Engineer: How does a nanobody grip a surface where aromatic and aliphatic side chains sit among charged ones? The target is L-dopachrome isomerase from Desulfovibrionaceae.

Target sequence: MPFIKVETNVRVRDVAGSTKRLSELAAELLDKPEIYVLAVLEPEKSLIFGGTPDPAAYVTLDSIRLPEDRIPKFSAAVCAFLEKEYSIPGNRVYIAFSDIMPHRFGWDGRTF

Starting nanobody: EVQLVESGGGLVQAGGSLRLSCVASGIGDKLKVVAWYRQPPGNERDWVATIIMDSPYYADSVKGRFTVSRDNAKNTLYLQMNSLEPEDTATYYCWDDLSGIWGQGTLVTVSS

Structure prediction before any mutation:
Amino acid sequence: MPFIKVETNVRVRDVAGSTKRLSELAAELLDKPEIYVLAVLEPEKSLIFGGTPDPAAYVTLDSIRLPEDRIPKFSAAVCAFLEKEYSIPGNRVYIAFSDIMPHRFGWDGRTF
Amino acid sequence: EVQLVESGGGLVQAGGSLRLSCVASGIGDKLKVVAWYRQPPGNERDWVATIIMDSPYYADSVKGRFTVSRDNAKNTLYLQMNSLEPEDTATYYCWDDLSGIWGQGTLVTVSS
Repeated sequence: MPFIKVETNVRVRDVAGSTKRLSELAAELLDKPEIYVLAVLEPEKSLIFGGTPDPAAYVTLDSIRLPEDRIPKFSAAVCAFLEKEYSIPGNRVYIAFSDIMPHRFGWDGRTF
Repeated sequence: EVQLVESGGGLVQAGGSLRLSCVASGIGDKLKVVAWYRQPPGNERDWVATIIMDSPYYADSVKGRFTVSRDNAKNTLYLQMNSLEPEDTATYYCWDDLSGIWGQGTLVTVSS
């Protein structure tokens, strides 16, 4: 049940296509079908990182049973994606990873 | 703990049908997010279908030919496979996403 969100100050020309690729990334990283994924892309945000408005991003990646031993690989893959897609250098990216407890995660008027 | 046991695999002619079963055992309500995967000989595991609570989802390659369902009273997940093709030849696995438990697999061979 992955959730991925990217908040960035860069402009994104094809927002729909870029959001779709973000969804596919999350599915691939977590080894889950894309039908499980909610992806959010928020471009053109007001960001200051290290005192400057240069290209930067904040990423949230949440999942039920997030695999702890693979988090370093996820961090590398997200940074590679942001550099390829938006020309954001990895040293201007923060990523928060969260393991979601099923009984605290809602869907379709119920919890997991 | 959760245990999953698949059955119903076998040899079938192209165009034929098979019904796979996955019986779950364990404590509590374990079948909230359950899936079928398949691993063709010499290839990686592919997602086939998921049921999330009461909602079924399918990979494009099986949509319209396969139906996933479950019987909560029997703790059983089903995969009805119709119009089988040689490309459907694989070991089929049941997966419980919330516990991270795989079944043992059941082999399906579709001959031309």

Analyst: It has to cover greasy patches while accommodating the charges beside them. The target presents helical Ile35 and Tyr36, and loop residues including Met1, Lys32, Arg65, Trp107, Arg110 and Phe112. Numbering is sequential along each chain, not by an antibody scheme. All structures and binding effects here are computed, not measured. Each mutant is compared with the template, the best design so far.

Engineer: Classify the predicted effect on affinity of Leu98 to Asn with Gly100 to Val, in CDR3.

Analyst: Strongly detrimental. Leu98 rests on the target's Ile64 and Phe112. Asn instead hydrogen-bonds to the target's Arg65, which Val100 also touches. Those gains probably cannot repay the lost hydrophobic packing, though neither replacement is tested alone.

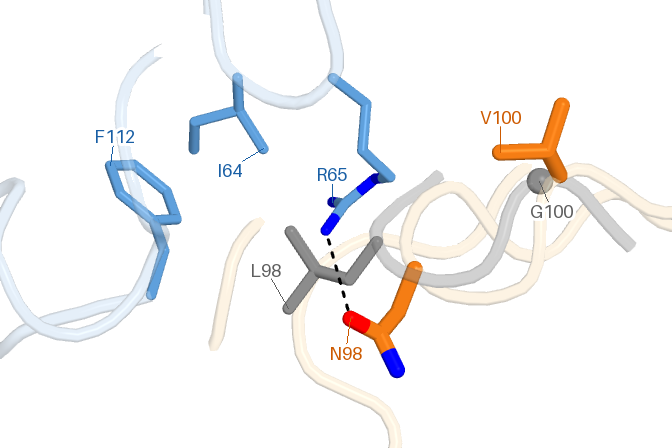
Leu98 to Asn and Gly100 to Val, with old side chains gray, new ones orange, and target Ile64, Arg65 and Phe112 blue. The close-ups each come from a single predicted structure, whose polar contacts are dashed; some don't hold up in repeat predictions, and the text doesn't count them.

Engineer: How do Ile52 to Thr and Ser55 to Met, in CDR2, affect recognition?

Analyst: Predicted recognition suffers badly. Ile52 lies against the target's Met1, Tyr36 and Trp107, while Ser55 only grazes that tryptophan. Polar Thr may suit this greasy spot poorly, but the mutant has no reliable modelled placement to check.

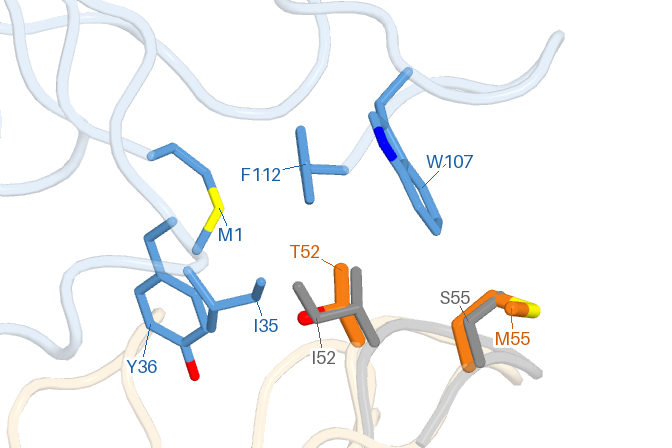
Ile52 to Thr and Ser55 to Met, with target Met1, Tyr36 and Trp107.

Engineer: Can Ser55 to Asp out-bind the template?

Analyst: No, it ties in the prediction. Asp makes fuller contact with the target's Trp107 but brings a negative charge near its Asp108. The effects may cancel, and Ser stays.

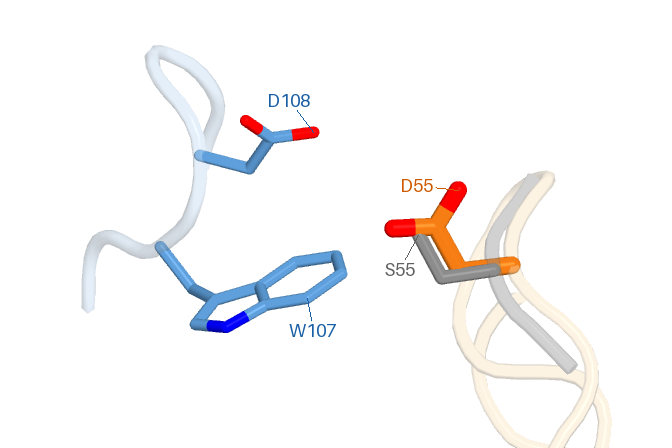
Ser55 to Asp, with target Trp107 and Asp108.

Engineer: Tighter or looser after Asp54 to Gln with Ser55 to Gly?

Analyst: Much looser, as predicted. Neutral Gln cannot keep Asp54's salt bridge to the target's Arg110, and Gly may make CDR2 floppier. With no dependable model of the complex, both explanations remain guesses.

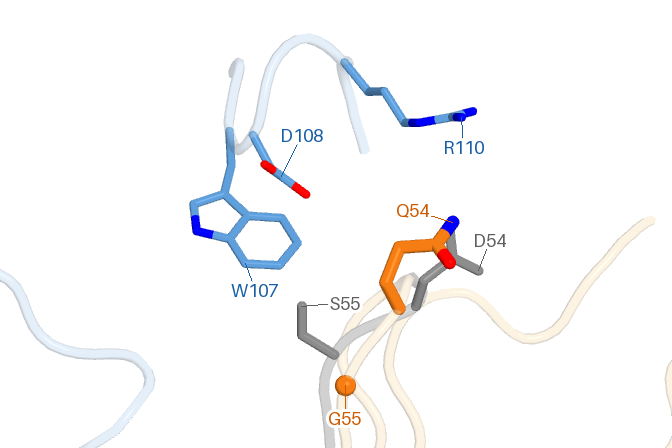
Asp54 to Gln and Ser55 to Gly, with target Trp107, Asp108 and Arg110.

Engineer: In the model, does Leu98 to Phe tighten or loosen the complex?

Analyst: It loosens the modelled complex. Phe still meets the target's Ile64 and Phe112, reaches its Pro102, and adds a backbone hydrogen bond with its Arg65. The contacts don't explain the decline; perhaps a flat ring fits less comfortably than Leu.

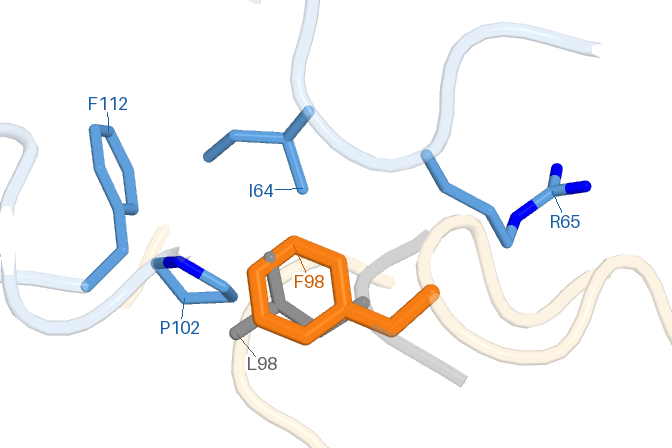
Leu98 to Phe, with target Ile64, Arg65, Pro102 and Phe112.

Engineer: How would you classify Asp97 to Glu, in CDR3?

Analyst: Enhancing for predicted affinity. Glu keeps the salt bridge to the target's Lys32, the contact with its Tyr36 and the backbone hydrogen bond with its Arg65. It also packs against that lysine, probably thanks to the extra methylene. Although the binder's Val33 slips off target Tyr36, this mutant becomes the template.

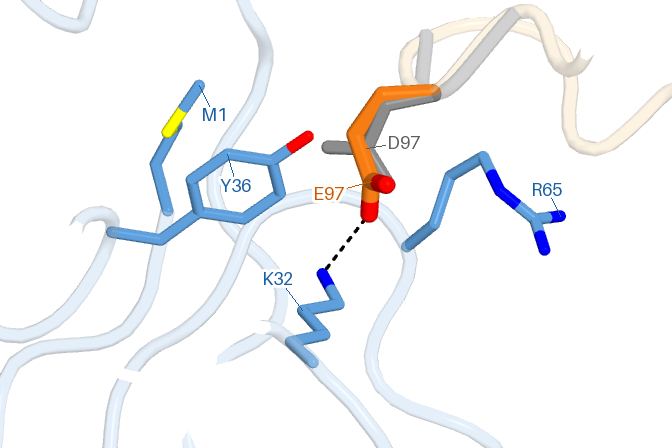
Asp97 to Glu, with target Lys32, Tyr36 and Arg65.

Engineer: Help me understand what Thr50 to Leu with Tyr57 to Lys, in CDR2, does to recognition.

Analyst: It suffers greatly in the prediction. Leu touches the target's Pro33 and Tyr36 but cannot make Thr's hydrogen bond to that tyrosine. Lys still meets the target's Ile35, offering a charged, flexible chain in place of a broad ring. Either change could be responsible.

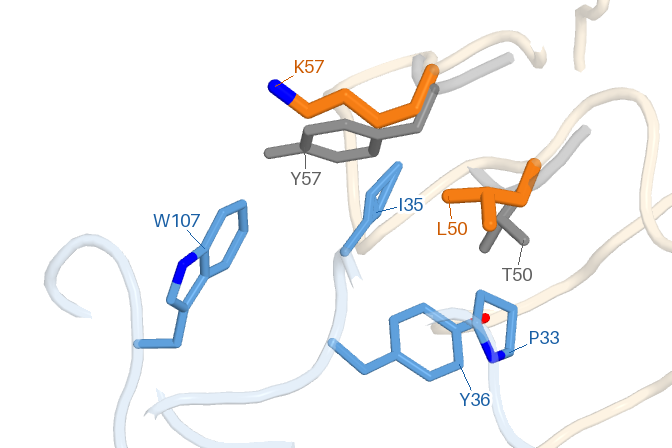
Thr50 to Leu and Tyr57 to Lys, with target Pro33, Ile35 and Tyr36.

Engineer: Can Met53 to Phe, also in CDR2, beat the template?

Analyst: No, predicted binding is about level. Like Met, Phe nestles against the target's Trp107, Arg110 and Phe112, so a ring appears tolerated. The binder's Lys32 loses its hydrogen bond to the backbone of target Thr111. Met stays.

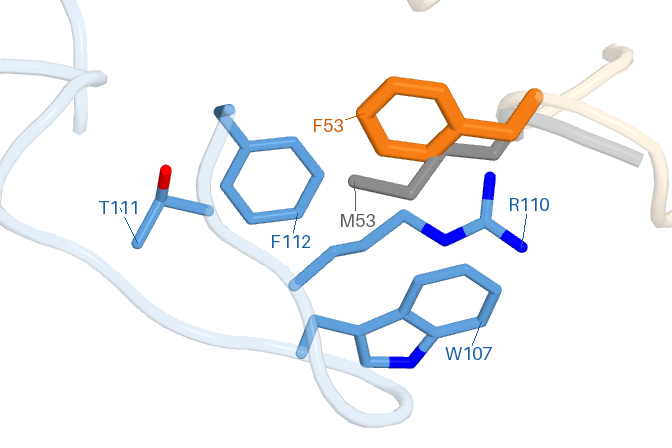
Met53 to Phe, with target Trp107, Arg110, Thr111 and Phe112.

Engineer: Tighter or looser with Met53 to Leu?

Analyst: Looser, the model predicts. Leu keeps the same partners, and the binder even gains some packing elsewhere. The bond to target Thr111 goes again, but Phe loses that without penalty, so the contacts leave this unexplained. Leu's branched shape may fit less well.

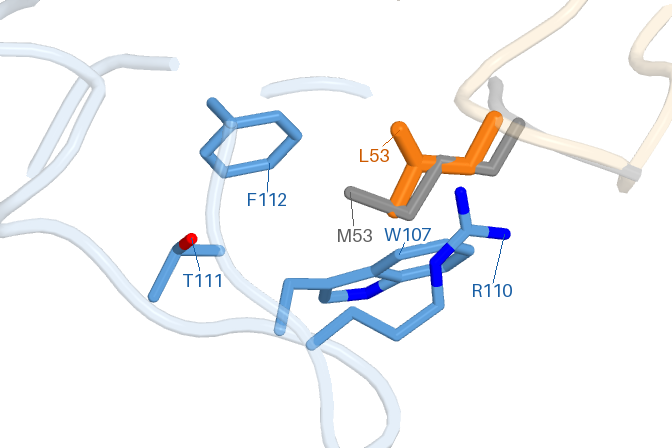
Met53 to Leu, with target Trp107, Arg110, Thr111 and Phe112.

Engineer: Does Val33 to Tyr, in CDR1, tighten or loosen the modelled complex?

Analyst: It is predicted to loosen it severely. Val tucks against the target's Met1 and Phe112. No trustworthy arrangement emerges with Tyr, which suggests too little room for a large ring.

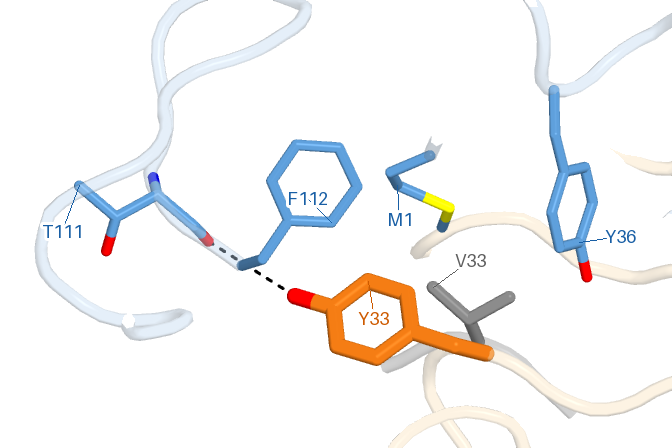
Val33 to Tyr, with target Met1, Tyr36 and Phe112.

Engineer: Is Met53 to Ala with Ser55 to Trp enhancing, neutral or detrimental?

Analyst: Detrimental to computed affinity. Ala leaves the target's Phe112 and hardly reaches its Trp107 and Arg110. Trp55 lies against the target's Trp107 and Asp108, hydrogen-bonding to the latter. Losing Met's bulk may mask a useful gain at 55, but this pair cannot establish that.

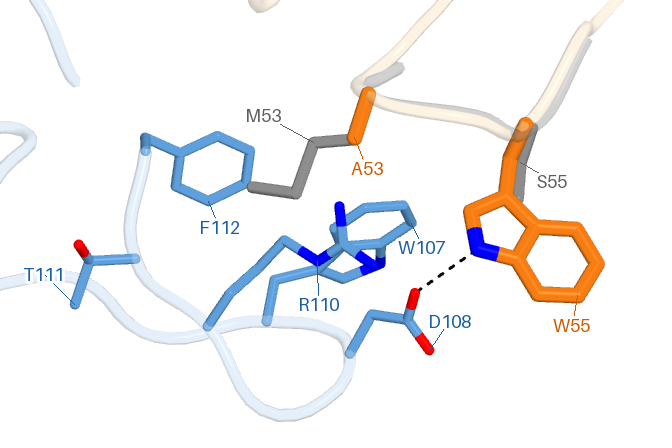
Met53 to Ala and Ser55 to Trp, with target Trp107, Asp108, Arg110 and Phe112.

Engineer: What does Ser99 to Met, in CDR3, mean for recognition?

Analyst: Predicted recognition looks essentially the same. Both side chains merely brush the target's Arg65, so the added hydrophobic length apparently finds nothing to cover. Ser stays.

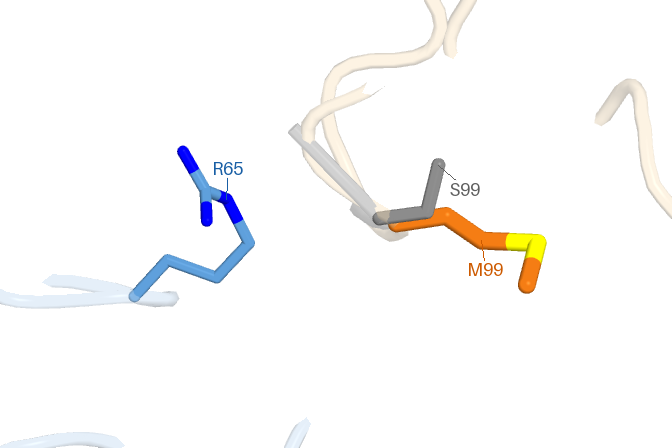
Ser99 to Met, with target Arg65.

Engineer: Can Ile52 to Val out-bind the template?

Analyst: No, it falls short in the prediction. Val holds on to the target's Trp107 but loses its Met1 and Tyr36. Ile's additional carbon seems necessary to span them.

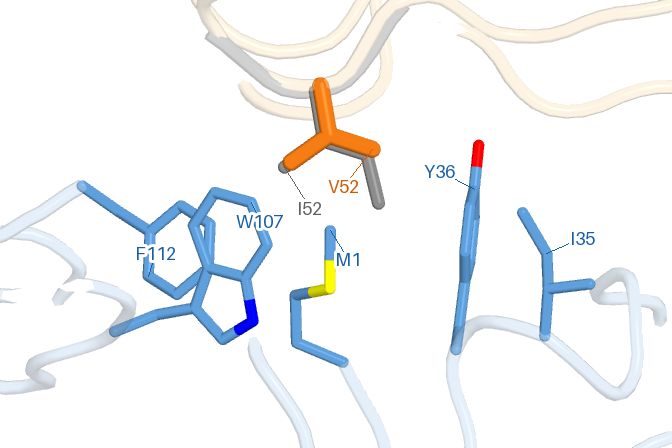
Ile52 to Val, with target Met1, Tyr36 and Trp107.

Engineer: Tighter or looser after Leu98 to Asp with Ser99 to Asn?

Analyst: Expected binding is looser. Asp abandons the target's Ile64 and Phe112 and scarcely meets its Arg65, while Asn makes no lasting contact. The binder's Glu97 gains a salt bridge to that arginine, which apparently cannot offset the missing hydrophobic contact.

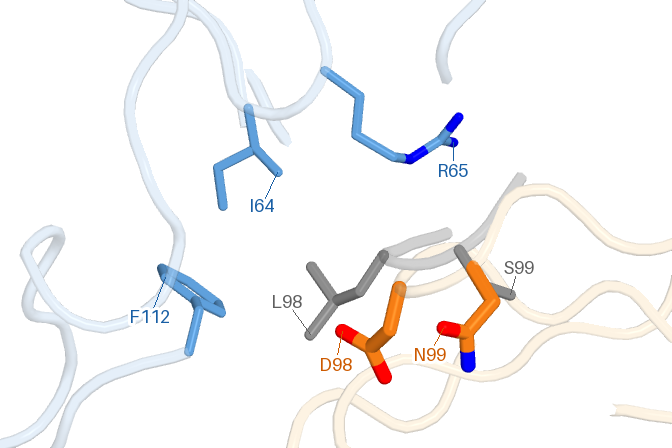
Leu98 to Asp and Ser99 to Asn, with target Ile64, Arg65 and Phe112.

Engineer: In the model, do Lys32 to Phe, in the binder's CDR1, and Thr50 to Met tighten or loosen the complex?

Analyst: They loosen the predicted complex sharply. The binder's Lys32 hydrogen-bonds to the backbone of target Thr111 and Phe112, and Thr50 to target Tyr36. Neither new side chain can reproduce those bonds. No credible placement results, so the cause stays uncertain.

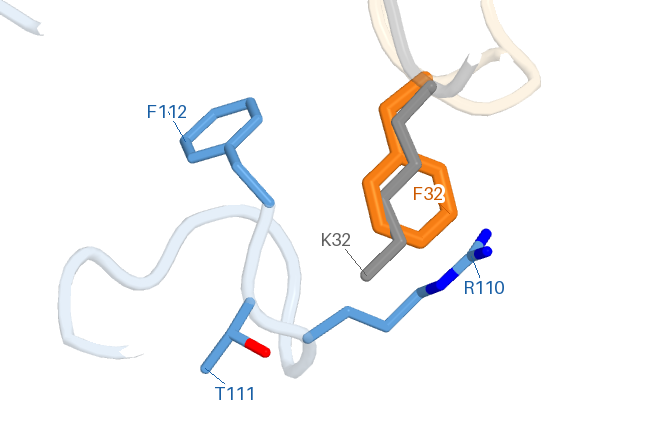
Binder Lys32 to Phe, with target Arg110, Thr111 and Phe112.

Engineer: Classify Ile52 to Val together with Glu97 to Asp.

Analyst: Strongly detrimental, by prediction. Val again reaches only the target's Trp107. Asp keeps the salt bridge and backbone bond but does not pack against the target's Lys32 or Tyr36. The drop exceeds that of Val alone, supporting the value of Glu's length.

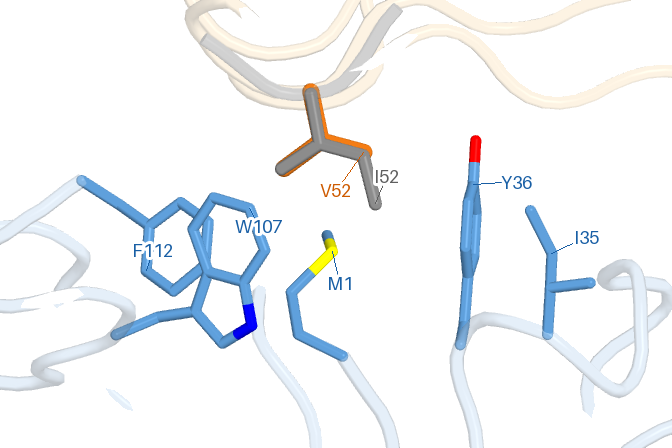
Ile52 to Val, with target Met1, Tyr36 and Trp107.

Engineer: I wonder how Ile52 to Ala affects recognition.

Analyst: Modelled recognition suffers. Like Val, Ala retains the target's Trp107 and loses its Met1 and Tyr36. Being nonpolar seems insufficient here without the reach.

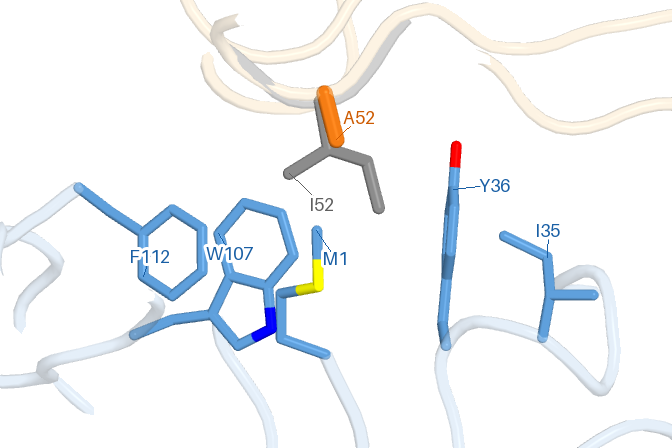
Ile52 to Ala, with target Met1, Tyr36 and Trp107.

Engineer: Can Met53 to Asp outdo the template?

Analyst: No, its predicted binding falls far short. Asp forms a salt bridge with the target's Arg110 but gives up its Trp107 and Phe112. The binder's Asp54 loses its own bridge to that arginine, and Ile52 comes off target Met1 and Tyr36. The mutant seems to swap one ion pair for another while sacrificing packing.

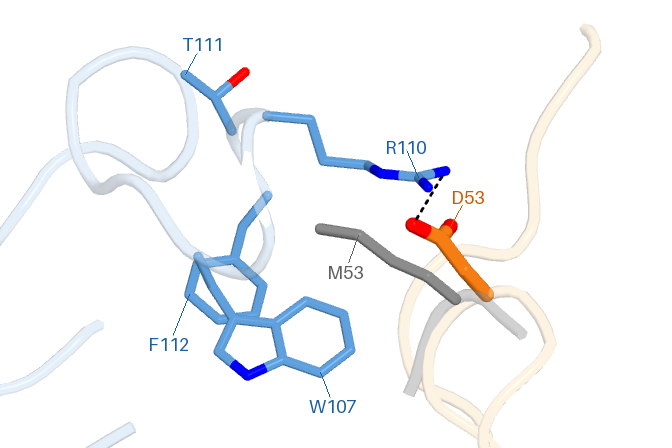
Met53 to Asp, with target Trp107, Arg110 and Phe112.

Engineer: Tighter or looser after Lys30 to Glu, in CDR1, with Ser55 to Tyr?

Analyst: Tighter in the prediction, so both are carried forward. Lys30 has no steady partner, whereas Glu forms a salt bridge with the target's Arg110. Tyr lies against the target's Trp107 and Asp108 and hydrogen-bonds to the aspartate. The binder's Asp54 loses its bridge, and its Lys32 and framework Arg70 now sit near the like-charged Arg110. The gains seem to outweigh those costs, but neither replacement can be credited alone.

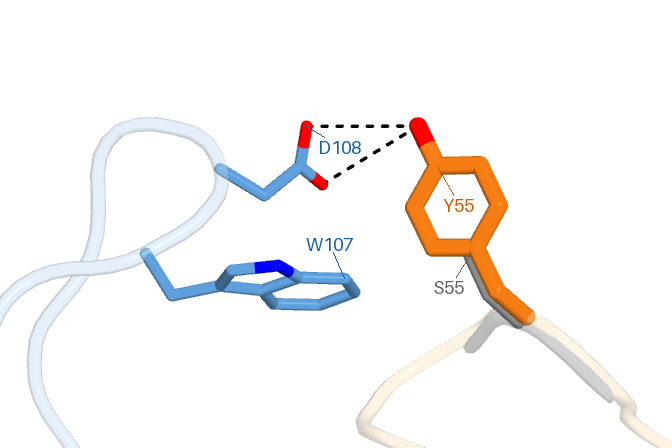
Ser55 to Tyr, with target Trp107 and Asp108.

Engineer: Which design comes out best overall?

Analyst: The one carrying Lys30 to Glu, Ser55 to Tyr and Asp97 to Glu. It is predicted to bind far better than the start, with a confidently modelled interface.

Final nanobody: EVQLVESGGGLVQAGGSLRLSCVASGIGDELKVVAWYRQPPGNERDWVATIIMDYPYYADSVKGRFTVSRDNAKNTLYLQMNSLEPEDTATYYCWDELSGIWGQGTLVTVSS

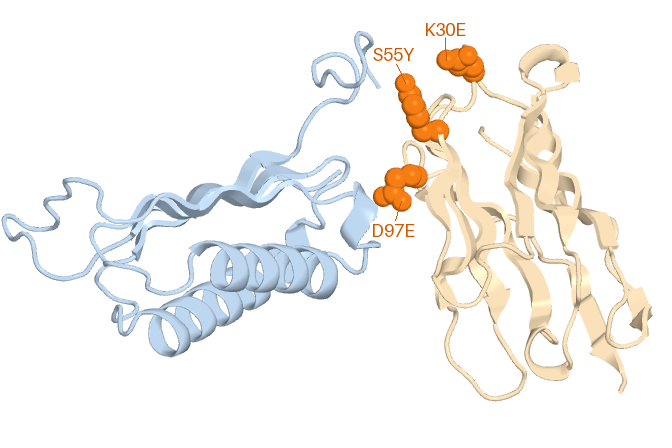
The whole final complex, with the target pale blue, the binder pale orange and side chains that differ from the start as orange spheres.

Engineer: What does this target want from a binder?

Analyst: The predictions favor closely fitted hydrophobic side chains: Ile52 across the target's Met1, Tyr36 and Trp107, Met or Phe at 53 against its Trp107, Arg110 and Phe112, compact Val33 by its Met1, and Leu98 on its Ile64 and Phe112. Framework Trp47 and Trp95 add contacts, from the framework and CDR3 respectively, but are never varied.

Among polar contacts, they favor Glu97 against the target's Lys32. On evidence from paired replacements only, they also favor Glu30 near the target's Arg110 and Tyr55 beside its Trp107 and Asp108, along with keeping the binder's hydrogen-bonding Lys32 and Thr50 and its aromatic Tyr57.

They argue against shrinking 52, putting Leu or Asp at 53, or placing a ring at 33 or 98. Above all, they disfavor trading hydrophobic packing for a new hydrogen bond or salt bridge.